An antibody Fv against a dTTP/UTP pyrophosphatase

The starting design is an antibody Fv that sits across a helix and the neighbouring loops and strands of a dTTP/UTP pyrophosphatase from the Terrabacteria group. Nothing here is measured: all structures and binding effects are computational predictions.

The target, possibly one domain of the enzyme: MLILASSSPRRKELLAQIGCKFVCRPSSCEELTFRDEPNPQKLVMQNAILKAKASIDNHHKDEIILGSDTVVALDNKIYGKPKDDNDAFCMLKNLSGKTHQVCTGIALIKNGKIFSDVCTTDVTMKNLSDEEILNYIKTKEPQDKAGAYAIQGLASIFIEKINGCYFNVVGLPLNCLYNLCKKADVDL

The starting design: VH: QVQLVQSGSELKKPGASVKVSCKASGYTFTKSIIHWVRQAPGQGLEWMGWILAGTGATTYADDFKGRFVFSLDTSVSTAYLQISSLKAEDTAVYYCAREDLPRNRVDYWGQGTLVTVSS VL: DIVMTQSPLSLPVTPGEPASISCKSSQSIYSPVYDNDLLAWYLQKPGQSPQLLIYWASTRFSGVPDRFSGSGSGTDFTLKISRVEAEDVGVYYCKQSEALSAFGQGTKLEIK

Predicted starting complex, target first:
Amino acid sequence: MLILASSSPRRKELLAQIGCKFVCRPSSCEELTFRDEPNPQKLVMQNAILKAKASIDNHHKDEIILGSDTVVALDNKIYGKPKDDNDAFCMLKNLSGKTHQVCTGIALIKNGKIFSDVCTTDVTMKNLSDEEILNYIKTKEPQDKAGAYAIQGLASIFIEKINGCYFNVVGLPLNCLYNLCKKADVDL
Amino acid sequence: QVQLVQSGSELKKPGASVKVSCKASGYTFTKSIIHWVRQAPGQGLEWMGWILAGTGATTYADDFKGRFVFSLDTSVSTAYLQISSLKAEDTAVYYCAREDLPRNRVDYWGQGTLVTVSS
Amino acid sequence: DIVMTQSPLSLPVTPGEPASISCKSSQSIYSPVYDNDLLAWYLQKPGQSPQLLIYWASTRFSGVPDRFSGSGSGTDFTLKISRVEAEDVGVYYCKQSEALSAFGQGTKLEIK
């Protein structure tokens, strides 16, 4: 049985998209921040592992636990989910007109062993006016998104190009996950 | 300064229960894992399992599934080991140790708690 | 489950001489997260709690003298003490740190 240690609607949808049978079992773990680990690729792998560990159920030892974490990185800064609309504005202002990285860590726990990997995608955002940013924030789409935007939603018109995995930017790098599952001898 | 202070030694009879405490200070308790380790007299270290201090999620080594229960009180930054239905072979020193999550490093240990089980 | 096997189990040493302790894991313990093997070495001096010496196979913990060094990768690991001192007496343990953990059996280092 595959357990998704995430409440993210996007990750649920992506797993369902590939016909995967799974159960969601998120936990309220306190995530590590850039102050704990400044390298964005290491940070998301650590948080993916932490989320997976937090969802272990000793009554069901044959479960395979999938954890995941996503951040946006630019200019030695790591952007998580915005705290409020002001934070979302600052994030989008900083990302405006630049190429940033989206990093997603994935972790599988199977039979007490941890398998982990990370996927990175470059995302180029157009120059945004303050009005465009404020109007986008009013939609509330930024509230639960790393870097305050969703490529698959209303912010799609802000994205000039990507280099890398699209599904990574949405929240779960499906090819990276598939390859990790092969390493772990896990059938999706 | 990271410090783990455990409760004092216990003398118990077979069939009783014991609860060992491990109070942490000097760091963010909820951003850690607490490991429990047993050392029977004259023996090596046995890893018993861990508890994630932020959520209470637990993992136990196979030999410690059942009578051994890890728990937390995050309001006082304290982890607990409870052993029920005590047996003479449970006589040991029990250690708690902190894993620093960013480093995956079990670095600081409590002083140990001797539990003696005799009829 | 990953089994950790230490050798030798007893190591008598003359002060000032080098010492070497082997630890083998039944499976790889490499972690991409840390770009390191999840192997630690501990010393338990008589009557004391274990203390961390080495983590990530070769990284010395803060305050540990540089006469202690760790090496190895994959499944084979070694702790070396370049010049044994009297304070180094005790039992040395290796430990792996996957989701389930395990200690080696211990190596008792004593002065001849």

Numbering is sequential along each chain. Heavy-chain CDR-H1 makes a hydrogen bond to target E30 and a salt bridge to D36, while CDR-H2 and CDR-H3 cover the helix around L50 and A54. Light-chain CDR-L1 meets the same helix near Q46, and CDR-L3 lies against target G112 and I114.

Light-chain P32, in CDR-L1, only grazes target M45 and S116. After P32F, does the binder hold the target more or less avidly? Less avidly, the prediction says. The phenylalanine finds no lasting contact, and heavy-chain Y60 loses target N58. The loop may give up proline's rigidity for nothing in return. We keep the starting design.

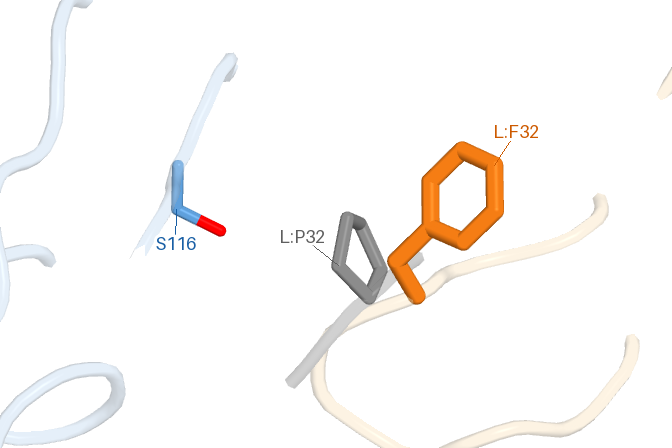
Light-chain P32F near target S116, with the old side chain gray, the new one orange and target residues blue. Throughout, dashed lines are the polar contacts of just the one model drawn; only those that persist from model to model count as bonds in the text.

Light-chain A99, in CDR-L3, packs against target G112 and I114 and shares a backbone hydrogen bond with G112. Is A99L likely to hurt the interaction? No, it is predicted to help. The hydrogen bond goes, but leucine extends the packing to target K53, I56 and I109, and light-chain Q27 gains a hydrogen bond to K113. It probably fills a largely hydrophobic patch that alanine cannot span. This variant becomes the best design so far.

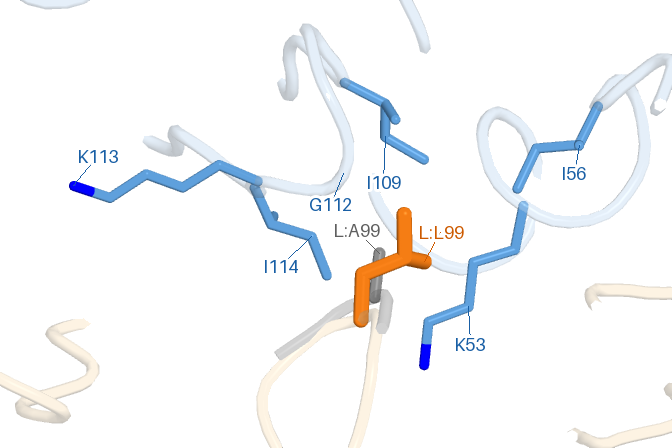
Light-chain A99L with target K53, I56, I109, G112, K113 and I114.

Light-chain L99 now lies between the target's helix and strands. What is L99I likely to do to binding? Diminish it, by the computation. Isoleucine touches the same residues, so the contacts do not explain the loss; branching closer to the backbone may fit less comfortably. Leucine stays.

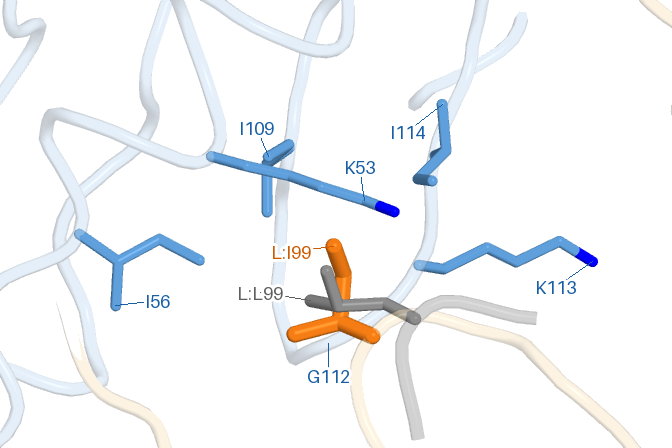
Light-chain L99I with target K53, I56, I109, G112, K113 and I114.

Heavy-chain L52, in CDR-H2, rests on target L50 and A54. What does L52F do to affinity? It reduces predicted affinity sharply. The ring keeps A54 and reaches C29 but leaves L50. Heavy-chain T55 gains a hydrogen bond to the target A54 backbone, while those from heavy-chain T30 to E30 and light-chain Q27 to K113 disappear. A rigid ring may be too bulky here, and we drop the variant.

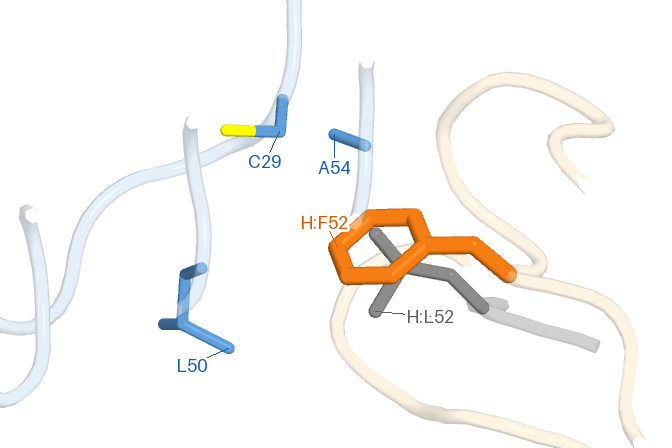
Heavy-chain L52F with target C29, L50 and A54.

Again we start from heavy-chain L52 on target L50 and A54. Does L52Y improve binding, or is it a liability? It is a large liability in the model. Tyrosine keeps both contacts and adds C29, so lost contacts cannot be the explanation. Both aromatics fare badly, which suggests the site suits leucine's smaller, flexible shape. We retain L52.

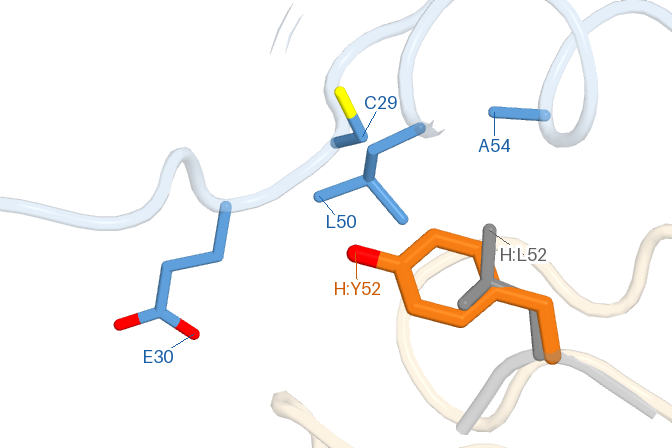
Heavy-chain L52Y with target C29, E30, L50 and A54.

Light-chain Y34, in CDR-L1, leans on target Q46. After Y34L, is the target bound more or less avidly? Less avidly, it is predicted. Leucine hardly reaches Q46, and presumably cannot replace the broad face that a ring offers to a glutamine. Tyrosine stays.

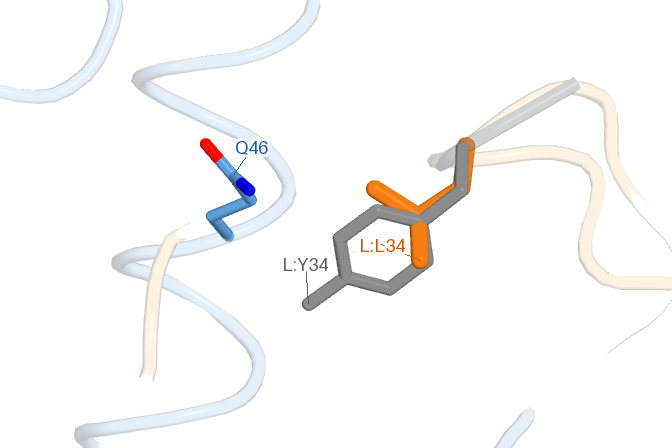
Light-chain Y34L beside target Q46.

Heavy-chain A57, in CDR-H2, sits against target A54. Would A57I hurt the interaction? Yes, the model expects it to. Isoleucine still touches only A54, and light-chain Q27 loses its hydrogen bond to target K113. Where two alanines meet there may be little spare room, so added bulk could nudge the whole binder. The substitution is not kept.

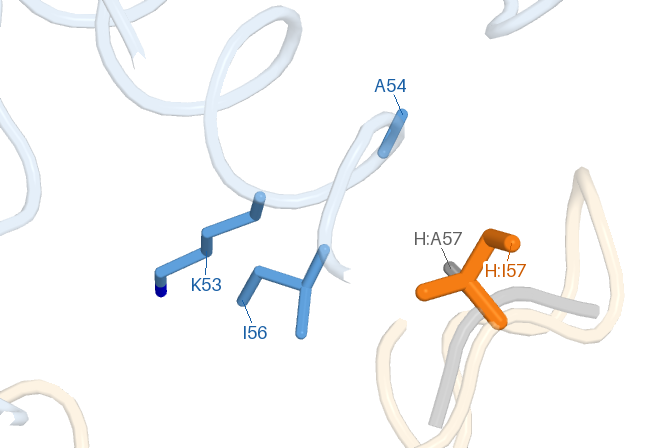
Heavy-chain A57I with target K53, A54 and I56.

Light-chain L100, in CDR-L3, packs against target G112. What should we expect L100G to do to binding? Diminish it greatly, according to the prediction. Glycine makes no stable contact, and neighbouring light-chain L99 loses target I56. Removing the side chain probably loosens the loop that positions L99. We keep L100.

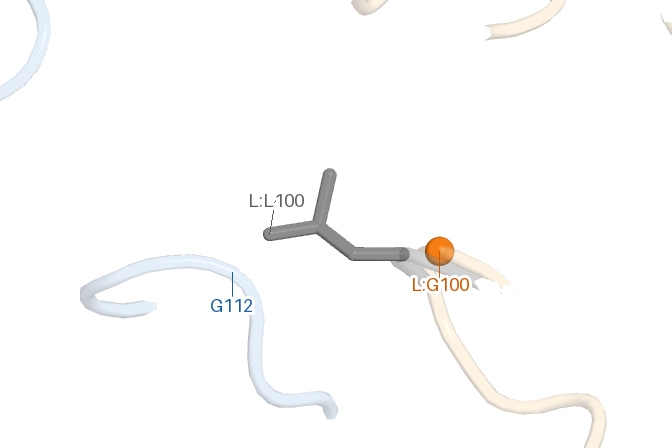
Light-chain L100G beside target G112.

Back in CDR-L1, light-chain Y34 still rests on target Q46. What does Y34I do to affinity? It reduces the computed affinity. Isoleucine only brushes Q46, and heavy-chain P102 loses target D36. As with leucine, hydrophobicity seems a poor substitute for the ring's reach and shape, so Y34 remains.

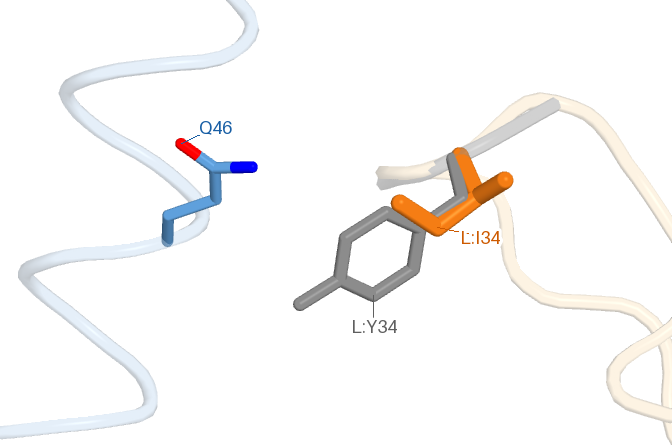
Light-chain Y34I beside target Q46.

Heavy-chain A57 has target A54 as its only partner. Is A57W an improvement or a liability? A severe liability, as modelled. The variant cannot be placed on the target with confidence, so we have no new contacts to read. Taken with isoleucine, this suggests a tight space that tolerates bulk poorly. Alanine stays.

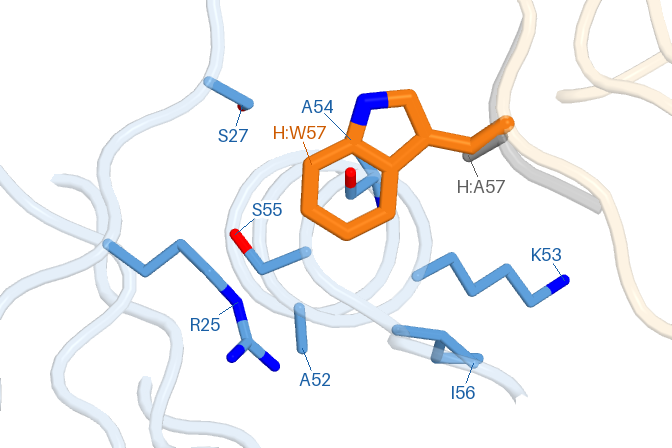
Heavy-chain A57W laid onto the earlier design's pose, with target residues including K53, A54, S55 and I56.

Light-chain L99 packs against target K53, I56, I109, G112 and I114. After L99Q, does the binder hold on more or less avidly? Much less avidly, the computation says. Glutamine leaves that patch, touching K113 and hydrogen-bonding to the N111 backbone instead. Heavy-chain P102 loses target D36, and light-chain Q27 loses its bond to K113. A polar amide is probably ill suited to burial among isoleucines. We keep leucine.

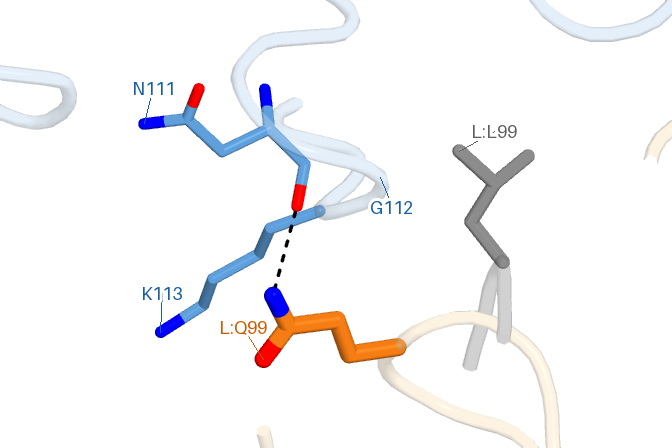
Light-chain L99Q, with the old binder laid onto the new pose, beside target N111, G112 and K113.

Light-chain V33, in CDR-L1, touches M45, Q46 and I49 on the target helix. Is V33A likely to hurt the interaction? No, it should help, by the prediction. Alanine gives up I49 but keeps M45 and Q46, its backbone gains a hydrogen bond to Q46, and light-chain P32 now packs against M45. The smaller side chain apparently lets the loop settle closer. This variant, which also carries A99L, becomes the best design so far.

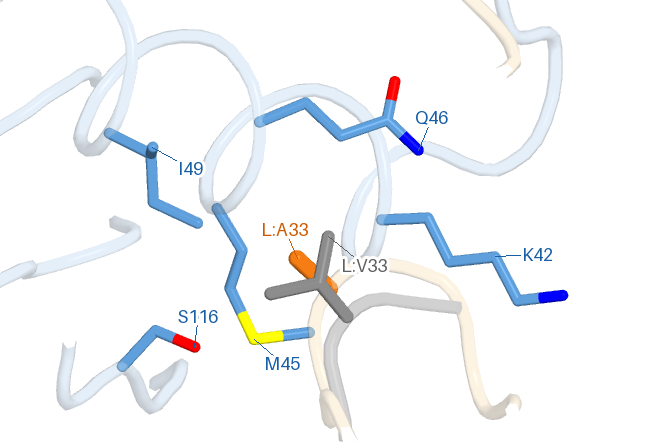
Light-chain V33A with target K42, M45, Q46, I49 and S116.

Light-chain A33 now packs against target M45 and Q46, with that backbone hydrogen bond to Q46. What is A33G likely to do to binding? The model expects it to diminish binding. The hydrogen bond survives, but the packing goes, as does the contact of light-chain P32 with M45. A methyl group seems enough to seat the loop without holding it away. Alanine stays.

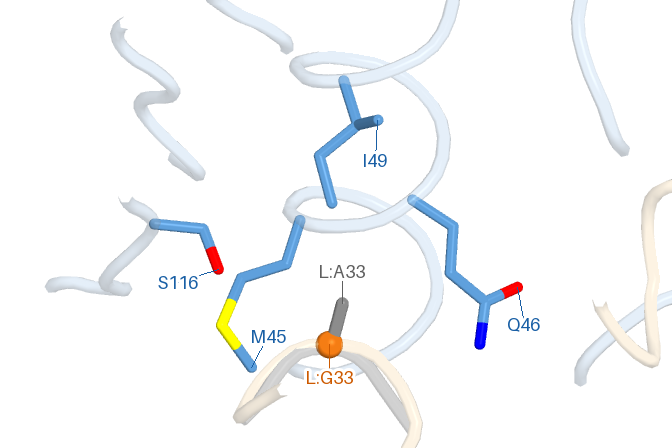
Light-chain A33G with target M45, Q46, I49 and S116.

Heavy-chain L101, in CDR-H3, lies on target L50. What does L101I do to affinity? It leaves predicted affinity about where it was. Isoleucine keeps L50 and adds target L32, while heavy-chain K65 stops packing against target K61. This hydrophobic spot seems to accept either shape. With no clear gain, we keep leucine.

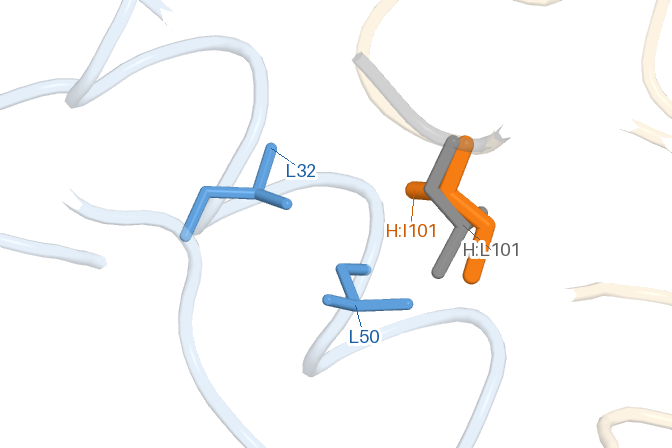
Heavy-chain L101I with target L32 and L50.

Light-chain L100 still covers target G112. Does L100P improve binding, or is it a liability? It is a predicted liability. Proline makes no lasting contact, and light-chain L99 loses target K53, I56 and I109. Since flexible glycine and rigid proline both disturb L99, the leucine at position 100 probably helps to orient its neighbour. It stays.

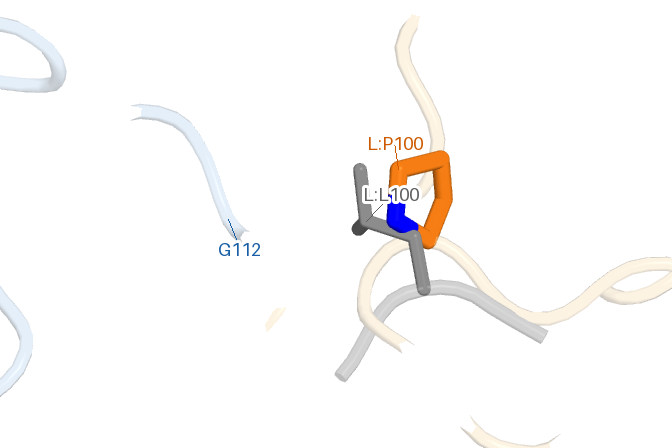
Light-chain L100P beside target G112.

The best design overall carries light-chain A99L and V33A. Its modelled interface is confident, and it is predicted to bind far better than the starting design.

Its sequence: VH: QVQLVQSGSELKKPGASVKVSCKASGYTFTKSIIHWVRQAPGQGLEWMGWILAGTGATTYADDFKGRFVFSLDTSVSTAYLQISSLKAEDTAVYYCAREDLPRNRVDYWGQGTLVTVSS VL: DIVMTQSPLSLPVTPGEPASISCKSSQSIYSPAYDNDLLAWYLQKPGQSPQLLIYWASTRFSGVPDRFSGSGSGTDFTLKISRVEAEDVGVYYCKQSELLSAFGQGTKLEIK

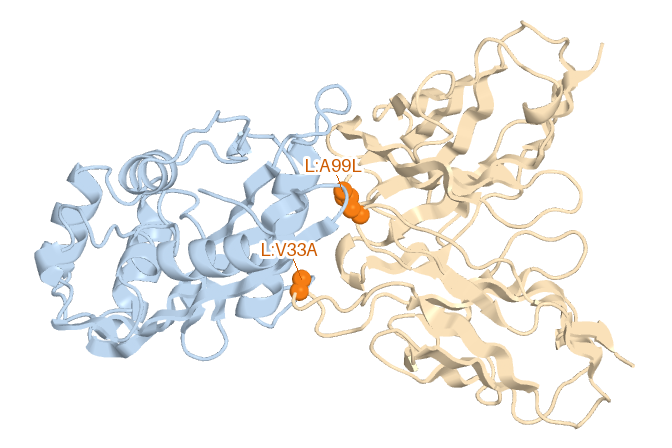
The final complex, with the target pale blue, the binder pale orange and the side chains that differ from the start as orange spheres.

So what does this target want from a binder? The predictions favor leucine at light-chain 99, reaching the patch formed by target K53, I56, I109, G112 and I114, with light-chain L100 beside it. Against target M45 and Q46 they favor a close-fitting light-chain CDR-L1, with proline at 32, alanine at 33 and tyrosine at 34. Along the rest of the helix they favor leucine at heavy-chain 52, alanine at 57, and leucine or isoleucine at 101. The polar contacts of heavy-chain T30, K31 and T58 with target E30, D36 and N58 are present in both the starting and final designs, though no variant substitutes those residues.

The predictions argue against aromatics at heavy-chain 52 and bulk at heavy-chain 57. On the light chain they disfavor phenylalanine at 32, glycine at 33, leucine or isoleucine at 34, isoleucine or glutamine at 99, and glycine or proline at 100. They favor matching each side chain to its space, which means growing at light-chain 99 and shrinking at light-chain 33.